User: The target is an acylphosphatase from Bacillaceae: MKSIHAIVFGVVQGVGFRNFVQKTAEKNHLYGWVRNRKDGTVEIAAEGEKTSIEQFVQTVKTGSAFSHVERVEIEDDADIQHDRQFSIRG
The starting design is an antibody Fv: VH: QVQLVQSGAEVKKPGSSVKVSCKASGYTITDHAMEWVRQAPGQGLEWMGIIDAFIDKRDYNQRFKGRVTITADESTSTAYMELSSLRSEDTAVYYCAREATPFTKELDLWGQGTLVTVSS VL: DIVMTQTPLSLSVTPGQPASISCRSSQSLERSDGYTLLHWYLQKPGQSPQLLIYEASNRASGVPDRFSGSGSGTDFTLKISRVEAEDVGVYYCMQSFLSPRTFGQGTKLEIK

Modelled complex:
Amino acid sequence: MKSIHAIVFGVVQGVGFRNFVQKTAEKNHLYGWVRNRKDGTVEIAAEGEKTSIEQFVQTVKTGSAFSHVERVEIEDDADIQHDRQFSIRG
Amino acid sequence: QVQLVQSGAEVKKPGSSVKVSCKASGYTITDHAMEWVRQAPGQGLEWMGIIDAFIDKRDYNQRFKGRVTITADESTSTAYMELSSLRSEDTAVYYCAREATPFTKELDLWGQGTLVTVSS
Amino acid sequence: DIVMTQTPLSLSVTPGQPASISCRSSQSLERSDGYTLLHWYLQKPGQSPQLLIYEASNRASGVPDRFSGSGSGTDFTLKISRVEAEDVGVYYCMQSFLSPRTFGQGTKLEIK
């Protein structure tokens, strides 16, 4: 089990990016959450198997059709809370 | 083989609708956004819109908004473009095209085109 | 909408000679991370468009090295070092920087 906390910079709000993140996390069997921040970034907390987390991070860095990911800042070993699902928190 | 195969040519009357299909094979339709582009006879290329089937999100060229509906059916690996309230100036070849990557968004794979003729 | 302007609109070239096509955009196509969102397509007679150059200067798979792209900001060029008969068709530049995507008017290349 590995956990991360990430901040995603770029054109990532108002473009379906949180839905993209949630579906990507579910496809990789991850628990956690994603939310918009007031500064225009997207915040992610994710927990799961190490290889699944690595694949998730690569997919997030690539971005989605309506978004542009400029940069992702990642902290390992985050203490995260979840209800054994990956949710959108705002 | 990776390819996009579109439905056949259609002849339509003004005021009707047309629905063009685009079947993707050799790749998973939710891995790449699909764009629609048209070309009137002897004219250039005009972007119509895009669907990202992974998140079920669409965007349309504003000049077509209200007349264009783009959908995808993951179970049949097929995207659709429907244009309503047809006019003679909608006579064109309609293309589906795959977005290679969401990062730079170039169109690396194109369908063969579908001629739609609108005449009375 | 970003306006894309190609010159010339028509080009007639003797086989073996070079050709050059210009594309200008009404605003910069440079993204903040340094990528150029300008692409070139070739539409051969009776065919669908096909990707030729992506990100201003990268050749798509299977494209001969006689094709090259260059430029940045608002000014872009496609060059063919030695035109061959199979190069006839209409060349389009396209921007993927903003929605809607927009194309240049096209440049028709013919053999003299």
């Amino acid at each position: 089990m590995k956990s991360i906390h990430a901040i995603v910079f770029g054109v990532v709000q108002g473009v379906g990016f949180r839905n993209f993140v949630q579906k990507t996390a579910e496809k990789n069997h991850l628990y956690g959450w994603v939310r918009n921040r007031k500064d225009g970034t997207v915040e992610i907390a994710a927990e799961g198997e190490k290889t699944s987390i690595e694949q998730f991070v690569q997919t997030v860095k690539t971005g989605s059709a309506f978004s542009h990911v400029e940069r992702v800042e990642i902290e390992d070993d985050a203490d995260i809370q979840h209800d054994r699902q990956f949710s959108i928190r705002g | 083989q990776v390819q996009l195969v579109q439905s056949g040519a259609e002849v339509k009357k003004p005021g009707s609708s047309v629905k063009v299909s685009c079947k993707a094979s050799g790749y998973t339709i939710t891995d790449h956004a699909m764009e629609w582009v048209r070309q009137a006879p002897g004219q250039g290329l005009e972007w119509m819109g895009i669907i990202d089937a992974f998140i079920d999100k669409r965007d349309y060229n504003q000049r077509f908004k209200g007349r264009v509906t783009i959908t995808a059916d993951e179970s049949t690996s097929t995207a659709y473009m429907e244009l309503s309230s047809l006019r003679s100036e909608d006579t064109a070849v309609y293309y589906c095209a795959r977005e290679a990557t969401p990062f730079t968004k170039e169109l690396d794979l194109w369908g063969q085109g579908t001629l739609v003729t609108v005449s009375s | 909408d970003i306006v894309m302007t190609q010159t010339p609109l028509s080009l007639s070239v003797t086989p073996g000679q070079p050709a050059s096509i210009s594309c200008r955009s009404s605003q910069s196509l440079e993204r903040s991370d340094g990528y150029t969102l300008l692409h070139w397509y070739l539409q051969k007679p009776g065919q669908s468009p096909q990707l030729l150059i992506y990100e201003a200067s990268n050749r798509a798979s299977g494209v001969p090295d006689r094709f090259s792209g260059s430029g940045s900001g608002t000014d872009f060029t496609l060059k063919i070092s030695r035109v061959e008969a199979e190069d006839v068709g209409v060349y389009y530049c396209m921007q993927s920087f903003l929605s809607p995507r927009t194309f240049g008017q096209g440049t028709k290349l013919e053999i003299k």
How does it sit on the target?

Reply: All structures and binding outcomes here come from computation rather than measurement. Numbering runs sequentially along each chain.

The Fv centres on a target loop, Gly63 to Ser67. In CDR-H2, VH Ile50, Asp52, Lys57 and Asp59 surround target Phe66, while VH Phe54 and Ile55 lie against the helix carrying target Phe20. In CDR-H3, VH Pro102 rests on target Thr62 to Ser64, and VH Lys105 hydrogen-bonds to the loop's backbone. VL Arg31 hydrogen-bonds to target His68.

User: What happens with VH p.Asp31Gln and VH p.Asp52Phe together?

Reply: The model makes binding far less likely, so both are dropped. Asp31, in CDR-H1, only grazes target Lys27, while Asp52 sits against target Ala65 and Phe66. The variant cannot be placed reliably. A bulky ring at 52 may crowd the loop, but this step doesn't separate the mutations.

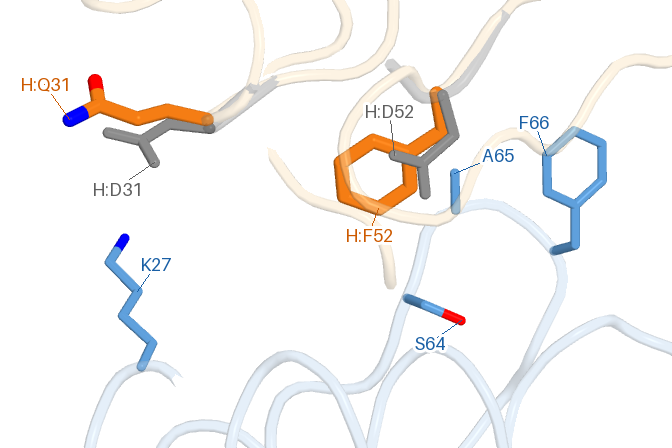
VH p.Asp52Phe and p.Asp31Gln are overlaid on the earlier pose near target Lys27, Ala65 and Phe66, with old side chains gray, new ones orange and target residues blue. In every panel, a dashed line is a polar contact in that particular model; some don't hold up in repeat predictions, and the text doesn't count them.

User: And VH p.Phe103Lys, in CDR-H3?

Reply: This variant is more likely to bind, by the model, and becomes the parent sequence for further mutations. Phenylalanine only brushes target Thr62, His68 and Val69, whereas lysine hydrogen-bonds to the backbone of target Lys61 and Val69. Exposed carbonyls probably suit a flexible donor better than a ring.

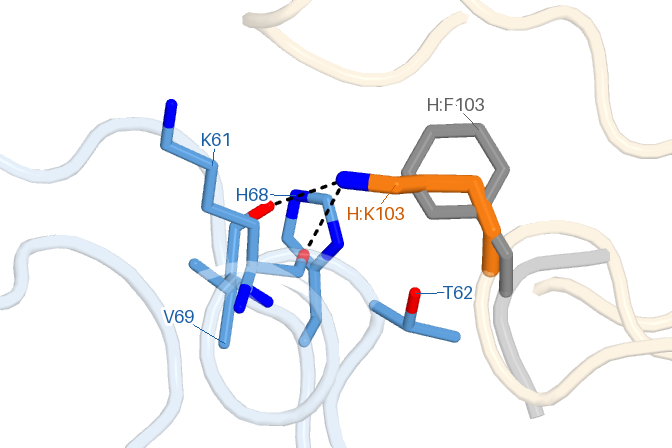
VH p.Phe103Lys is shown with target Lys61, Thr62, His68 and Val69.

User: What about VH p.Phe54Asp with VH p.Lys57Val?

Reply: Binding is predicted to be far less likely, and the parent sequence stays. Phe54 lies against target Phe20 and Lys23, and Lys57 against target Val15 and Phe66. No dependable pose emerges for the variant. Both replacements are shorter and may leave these largely nonpolar surfaces uncovered.

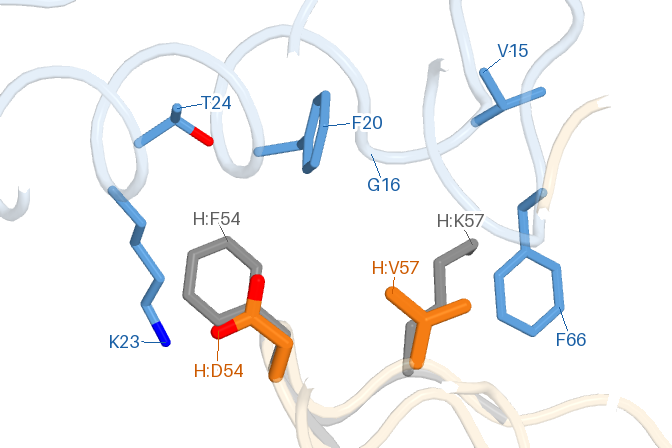
VH p.Lys57Val and p.Phe54Asp are overlaid on the earlier pose near target Val15, Phe20, Lys23 and Phe66.

User: How does VH p.Pro102Leu fare?

Reply: It is far less likely to bind, by the model, and is discarded. Proline fits against target Thr62, Gly63 and Ser64, while the leucine variant has no trustworthy placement. Proline's compact ring plausibly both shapes CDR-H3 and allows a close approach to the target backbone.

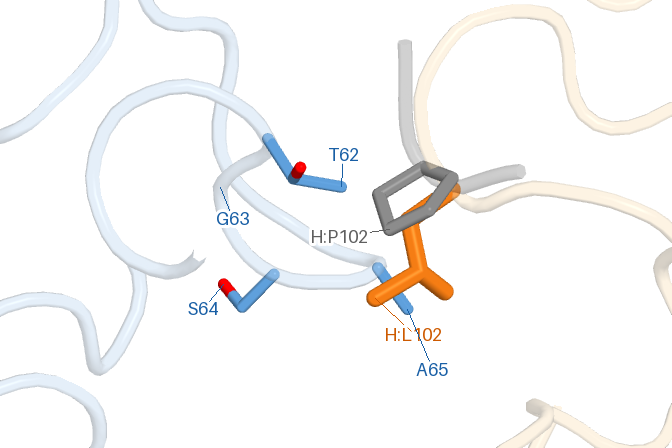
VH p.Pro102Leu appears beside target Thr62 to Ala65.

User: What follows from VH p.Ile55Tyr plus VL p.Arg31Asn?

Reply: The model rates the pair less likely to bind, so neither is kept. Tyrosine retains isoleucine's contacts with target Asn19 and Phe20 but trades Gly16 for Lys23. In CDR-L1, the shorter asparagine loses arginine's hold on target His68. Other residues pick up His68, but VH Phe54 loses its backbone hydrogen bond to target Lys23. Either mutation could be responsible.

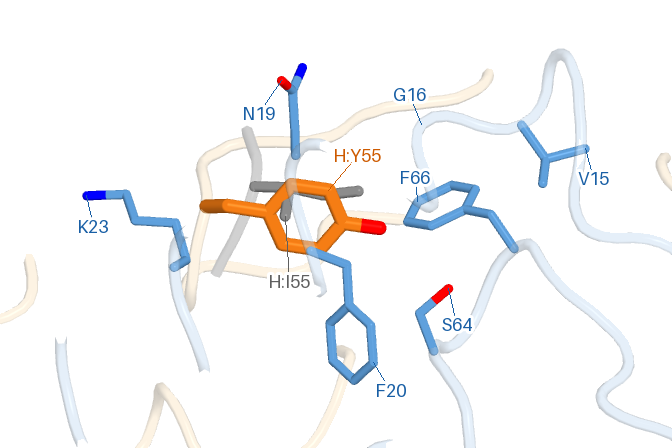
VH p.Ile55Tyr is shown with target Gly16, Asn19, Phe20 and Lys23.

User: And VH p.Lys57Asn?

Reply: Binding becomes less likely in the model, so lysine stays. Asparagine still touches target Phe66 but exchanges packing against target Val15 for a hydrogen bond to its backbone. This suggests that lysine's long hydrocarbon stem is worth more here than the new polar contact.

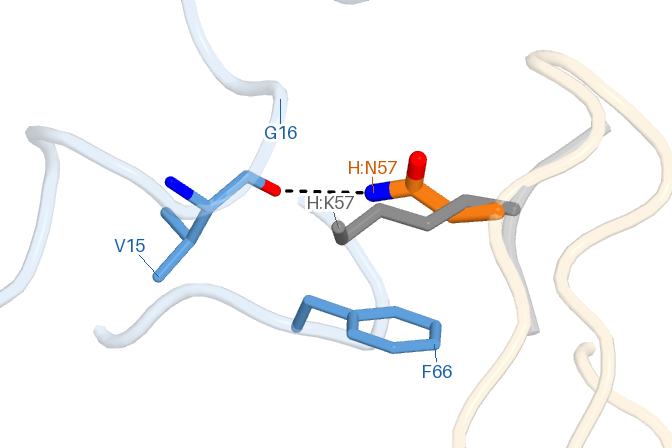
VH p.Lys57Asn appears with target Val15, Gly16 and Phe66.

User: What does VH p.Phe54Lys do?

Reply: It leaves the design far less likely to bind, by the model, and is dropped. The ring that covers target Phe20 and Lys23 is gone, and no reliable pose remains. A charged side chain probably makes a poor substitute for aromatic packing, and this one may also repel Lys23.

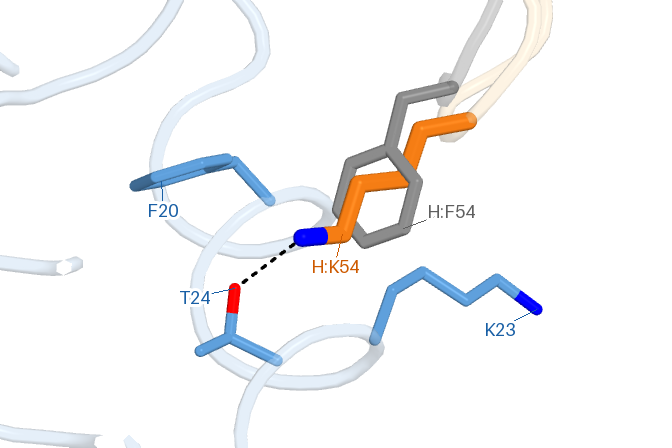
VH p.Phe54Lys is drawn with target Phe20, Lys23 and Thr24.

User: How about VH p.Arg58Val with VH p.Thr101Gln?

Reply: The predicted likelihood of binding is about unchanged, and the parent sequence stands. Position 58 in CDR-H2 skims target Phe66 with either side chain, and position 101 in CDR-H3 gives up only a faint contact with target Thr62. Both seem peripheral.

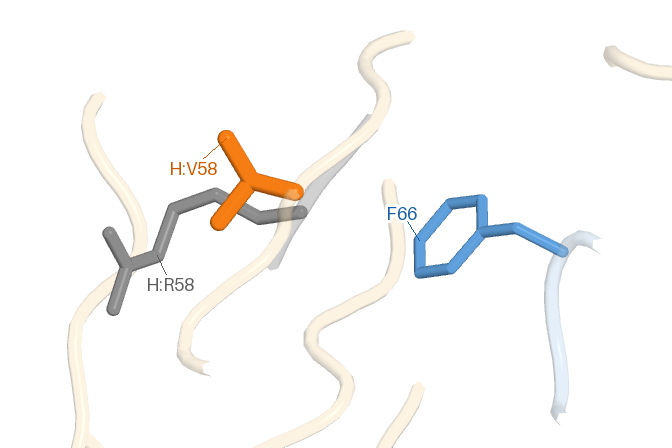
VH p.Arg58Val is shown near target Phe66.

User: And VH p.Glu99Met?

Reply: By the model, this design is far more likely to bind, and it becomes the parent sequence. At the base of CDR-H3, glutamate hardly reaches target Ala65, whereas methionine settles against it. VH Phe54 also gains contact with target Thr24. A flexible nonpolar chain suits alanine's methyl group and may avoid the cost of burying a charge.

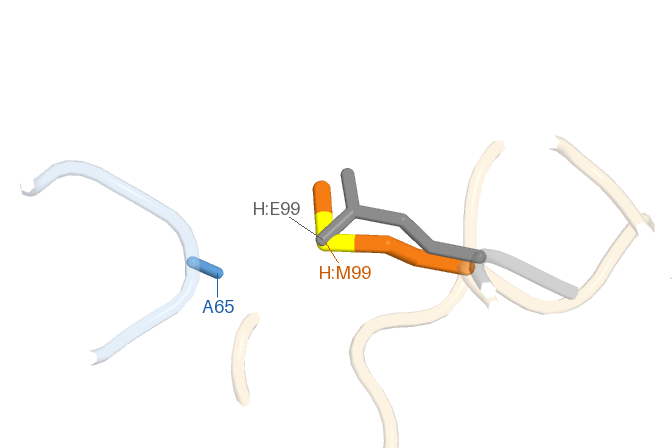
VH p.Glu99Met appears beside target Ala65.

User: What comes of VH p.Asp52Glu with VL p.Leu37Phe?

Reply: Together they make binding more likely in the model, and both enter the parent sequence. Glutamate keeps the contacts with target Ala65 and Phe66, adds Ser64 and hydrogen-bonds to the Ala65 backbone. In CDR-L1, phenylalanine meets target His68, where leucine has no lasting contact. VH Pro102 also gains target Ala65. Extra reach may help at both sites, though their shares are unknown.

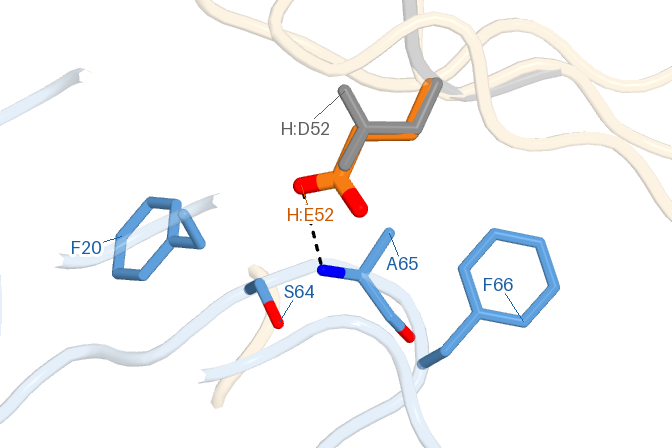
VH p.Asp52Glu is shown with target Phe20, Ser64, Ala65 and Phe66.

User: What about VH p.Lys105Tyr?

Reply: The model finds it far less likely to bind, so lysine is retained. Lysine hydrogen-bonds to the backbone of target Ala65 and Ser67; tyrosine keeps the Ser67 bond but merely leans on Ala65. VL Ser32 also loses its bond to target Glu70, and VL Tyr35 its contact with target His68. A rigid ring probably cannot bridge the carbonyls as an ammonium group can.

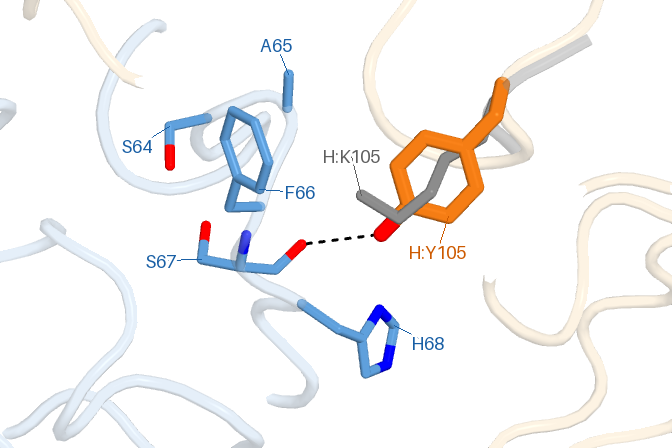
VH p.Lys105Tyr is drawn alongside target Ser64 to His68.

User: And VH p.Glu52Val with VL p.Phe37His?

Reply: This step is computed to make binding far less likely, and is not carried forward. Valine touches only target Phe66, giving up Ser64 and Ala65, and its side chain cannot hydrogen-bond. Histidine scarcely meets target His68. Both sites lose contact, so neither takes the blame alone.

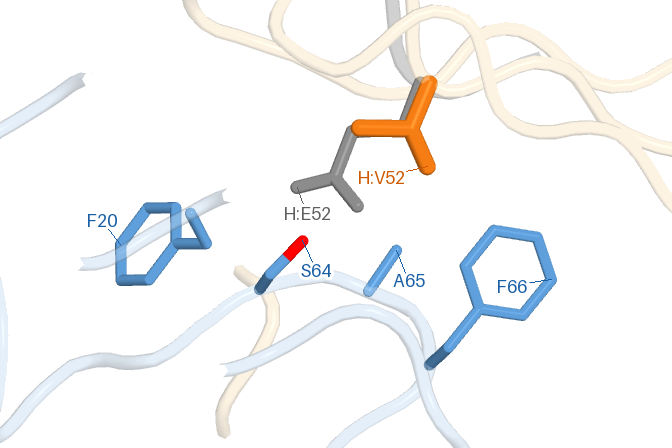
VH p.Glu52Val appears with target Phe20, Ser64, Ala65 and Phe66.

User: How does VL p.Ser32Asn, in CDR-L1, compare?

Reply: It is about as likely to bind, by the model, and serine stays. The hydrogen bond to target Glu70 fades to a glancing contact. That bond may be worth little because water can replace it.

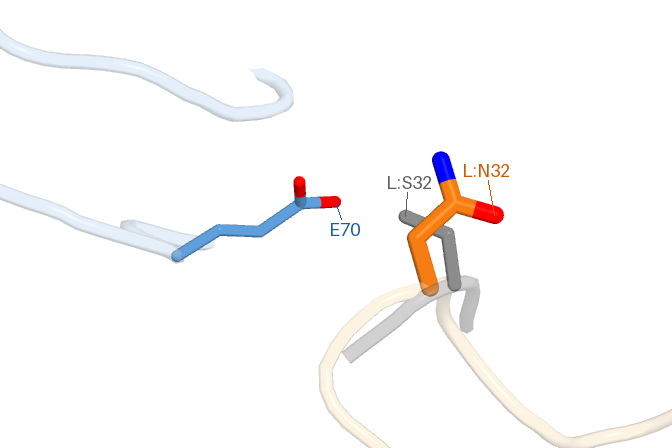
VL p.Ser32Asn is shown near target Glu70.

User: What does VH p.Asp59Tyr change?

Reply: Binding is predicted to be about equally likely, so the parent sequence holds. Either side chain rests against target Phe66. Elsewhere, hydrogen bonds shuffle: VH Lys105 gains one to target Ser64, for example, while VH Lys103 loses one to target Lys61. The added ring brings no evident benefit.

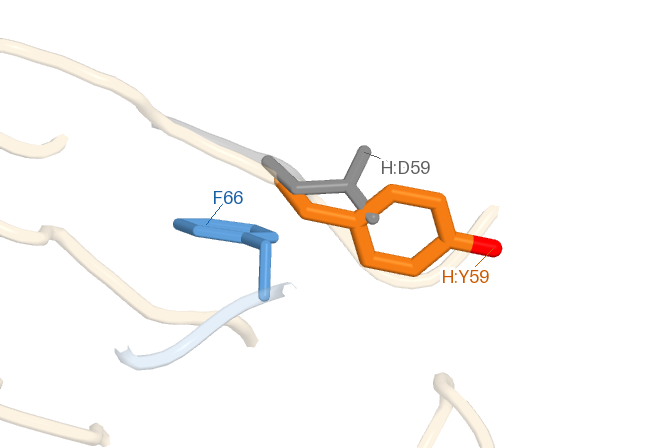
VH p.Asp59Tyr is drawn beside target Phe66.

User: And VH p.Ile50Met?

Reply: The model sees binding as no more or less likely, and isoleucine remains. Both residues give target Phe66 a nonpolar neighbour of similar size, which may explain the tolerance. VL Arg31 gains hydrogen bonds to the target while VL Asp33 and VH Lys103 lose theirs.

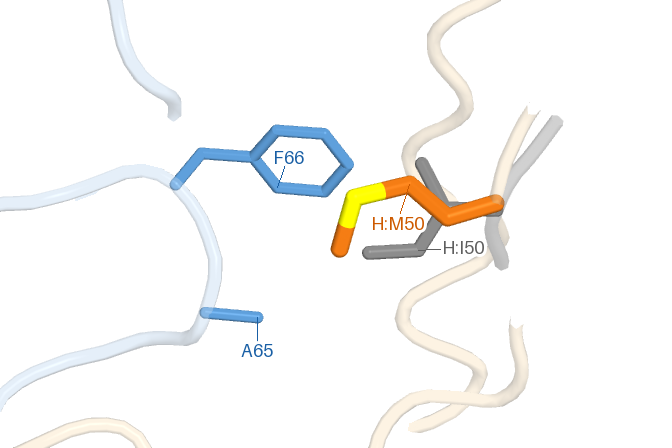
VH p.Ile50Met appears with target Ala65 and Phe66.

User: What about VL p.Ser32Gln?

Reply: The modelled likelihood of binding stays level, and the mutation is left out. Like asparagine, glutamine only brushes target Glu70, again suggesting that serine's hydrogen bond is dispensable.

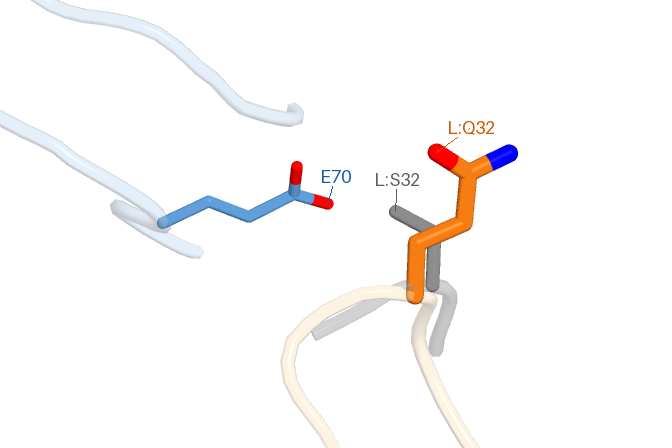
VL p.Ser32Gln is shown beside target Glu70.

User: How do VH p.Phe54Asp and VL p.Tyr35Asn fare together?

Reply: The variant is far less likely to bind, by the model, and is set aside. Aspartate forms a salt bridge with target Lys27 but abandons Phe20 and Lys23, while VH Asp31 loses its own bridge to Lys27 and VH Ile55 slips off Phe20. In CDR-L1, asparagine loses tyrosine's contact with target His68. A relocated salt bridge apparently cannot repay the loss of both rings.

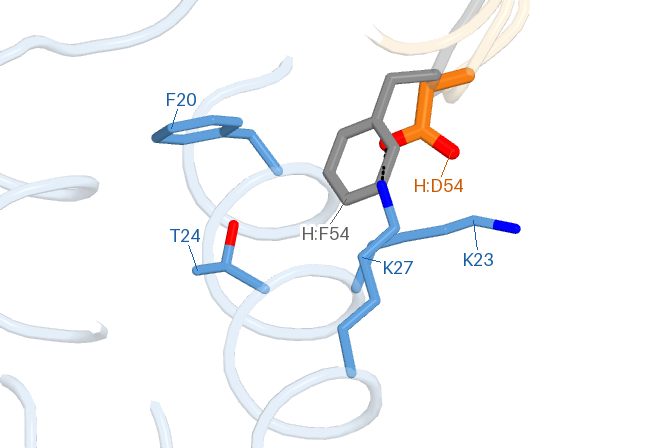
VH p.Phe54Asp is drawn with target Phe20, Lys23, Thr24 and Lys27.

User: And VH p.Arg58Lys with VL p.Asp33Ser?

Reply: Binding is about as likely as before in the model, so neither is adopted. Position 58 still only skims target Phe66. In CDR-L1, serine packs less against target His68 but preserves aspartate's hydrogen bond to it and the contact with Glu70, so a small polar residue seems sufficient. VH Lys103 loses its bond to target Lys61 without evident cost.

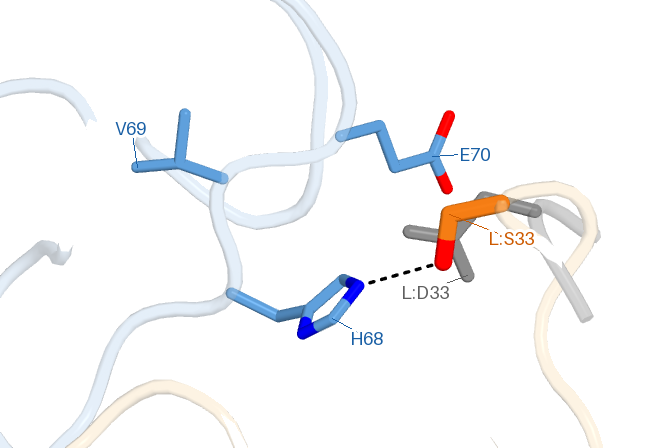
VL p.Asp33Ser appears with target His68, Val69 and Glu70.

User: Which design comes out best overall?

Reply: It carries VH p.Asp52Glu, p.Glu99Met and p.Phe103Lys with VL p.Leu37Phe: VH: QVQLVQSGAEVKKPGSSVKVSCKASGYTITDHAMEWVRQAPGQGLEWMGIIEAFIDKRDYNQRFKGRVTITADESTSTAYMELSSLRSEDTAVYYCARMATPKTKELDLWGQGTLVTVSS VL: DIVMTQTPLSLSVTPGQPASISCRSSQSLERSDGYTFLHWYLQKPGQSPQLLIYEASNRASGVPDRFSGSGSGTDFTLKISRVEAEDVGVYYCMQSFLSPRTFGQGTKLEIK

By the model, it is far more likely to bind than the starting design, and its interface is predicted with confidence.

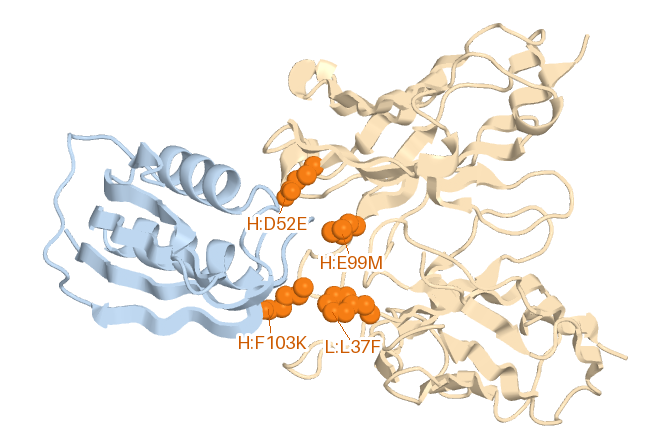
The whole final complex is shown with the target pale blue, the binder pale orange and side chains that differ from the start as orange spheres.

User: What does this target want from a binder?

Reply: The predictions favor a close fit around the target's Gly63 to Ser67 loop, with hydrogen bonds to its backbone and nonpolar cover for its side chains. That means compact proline at VH 102, lysine at VH 105, and methionine rather than glutamate at VH 99. Lysine at VH 103 reaches the neighbouring backbone, though its individual bonds come and go. Glutamate at VH 52 and phenylalanine at VL 37 are favored as a pair.

On the flanks, they favor an aromatic ring at VH 54 against target Phe20 and a long side chain at VH 57 across target Val15 and Phe66. Rings at VL 35 and 37 appear to suit target His68, although that evidence comes from paired mutations. VH 50, 58, 59 and 101 and VL 32 and 33 tolerate the replacements tried.

The predictions argue against charge at VH 54, shortening VH 57, and bulkier residues at VH 102 or 105. Giving up packing for a new hydrogen bond or salt bridge on the target's Val15 and Phe20 side is also disfavored.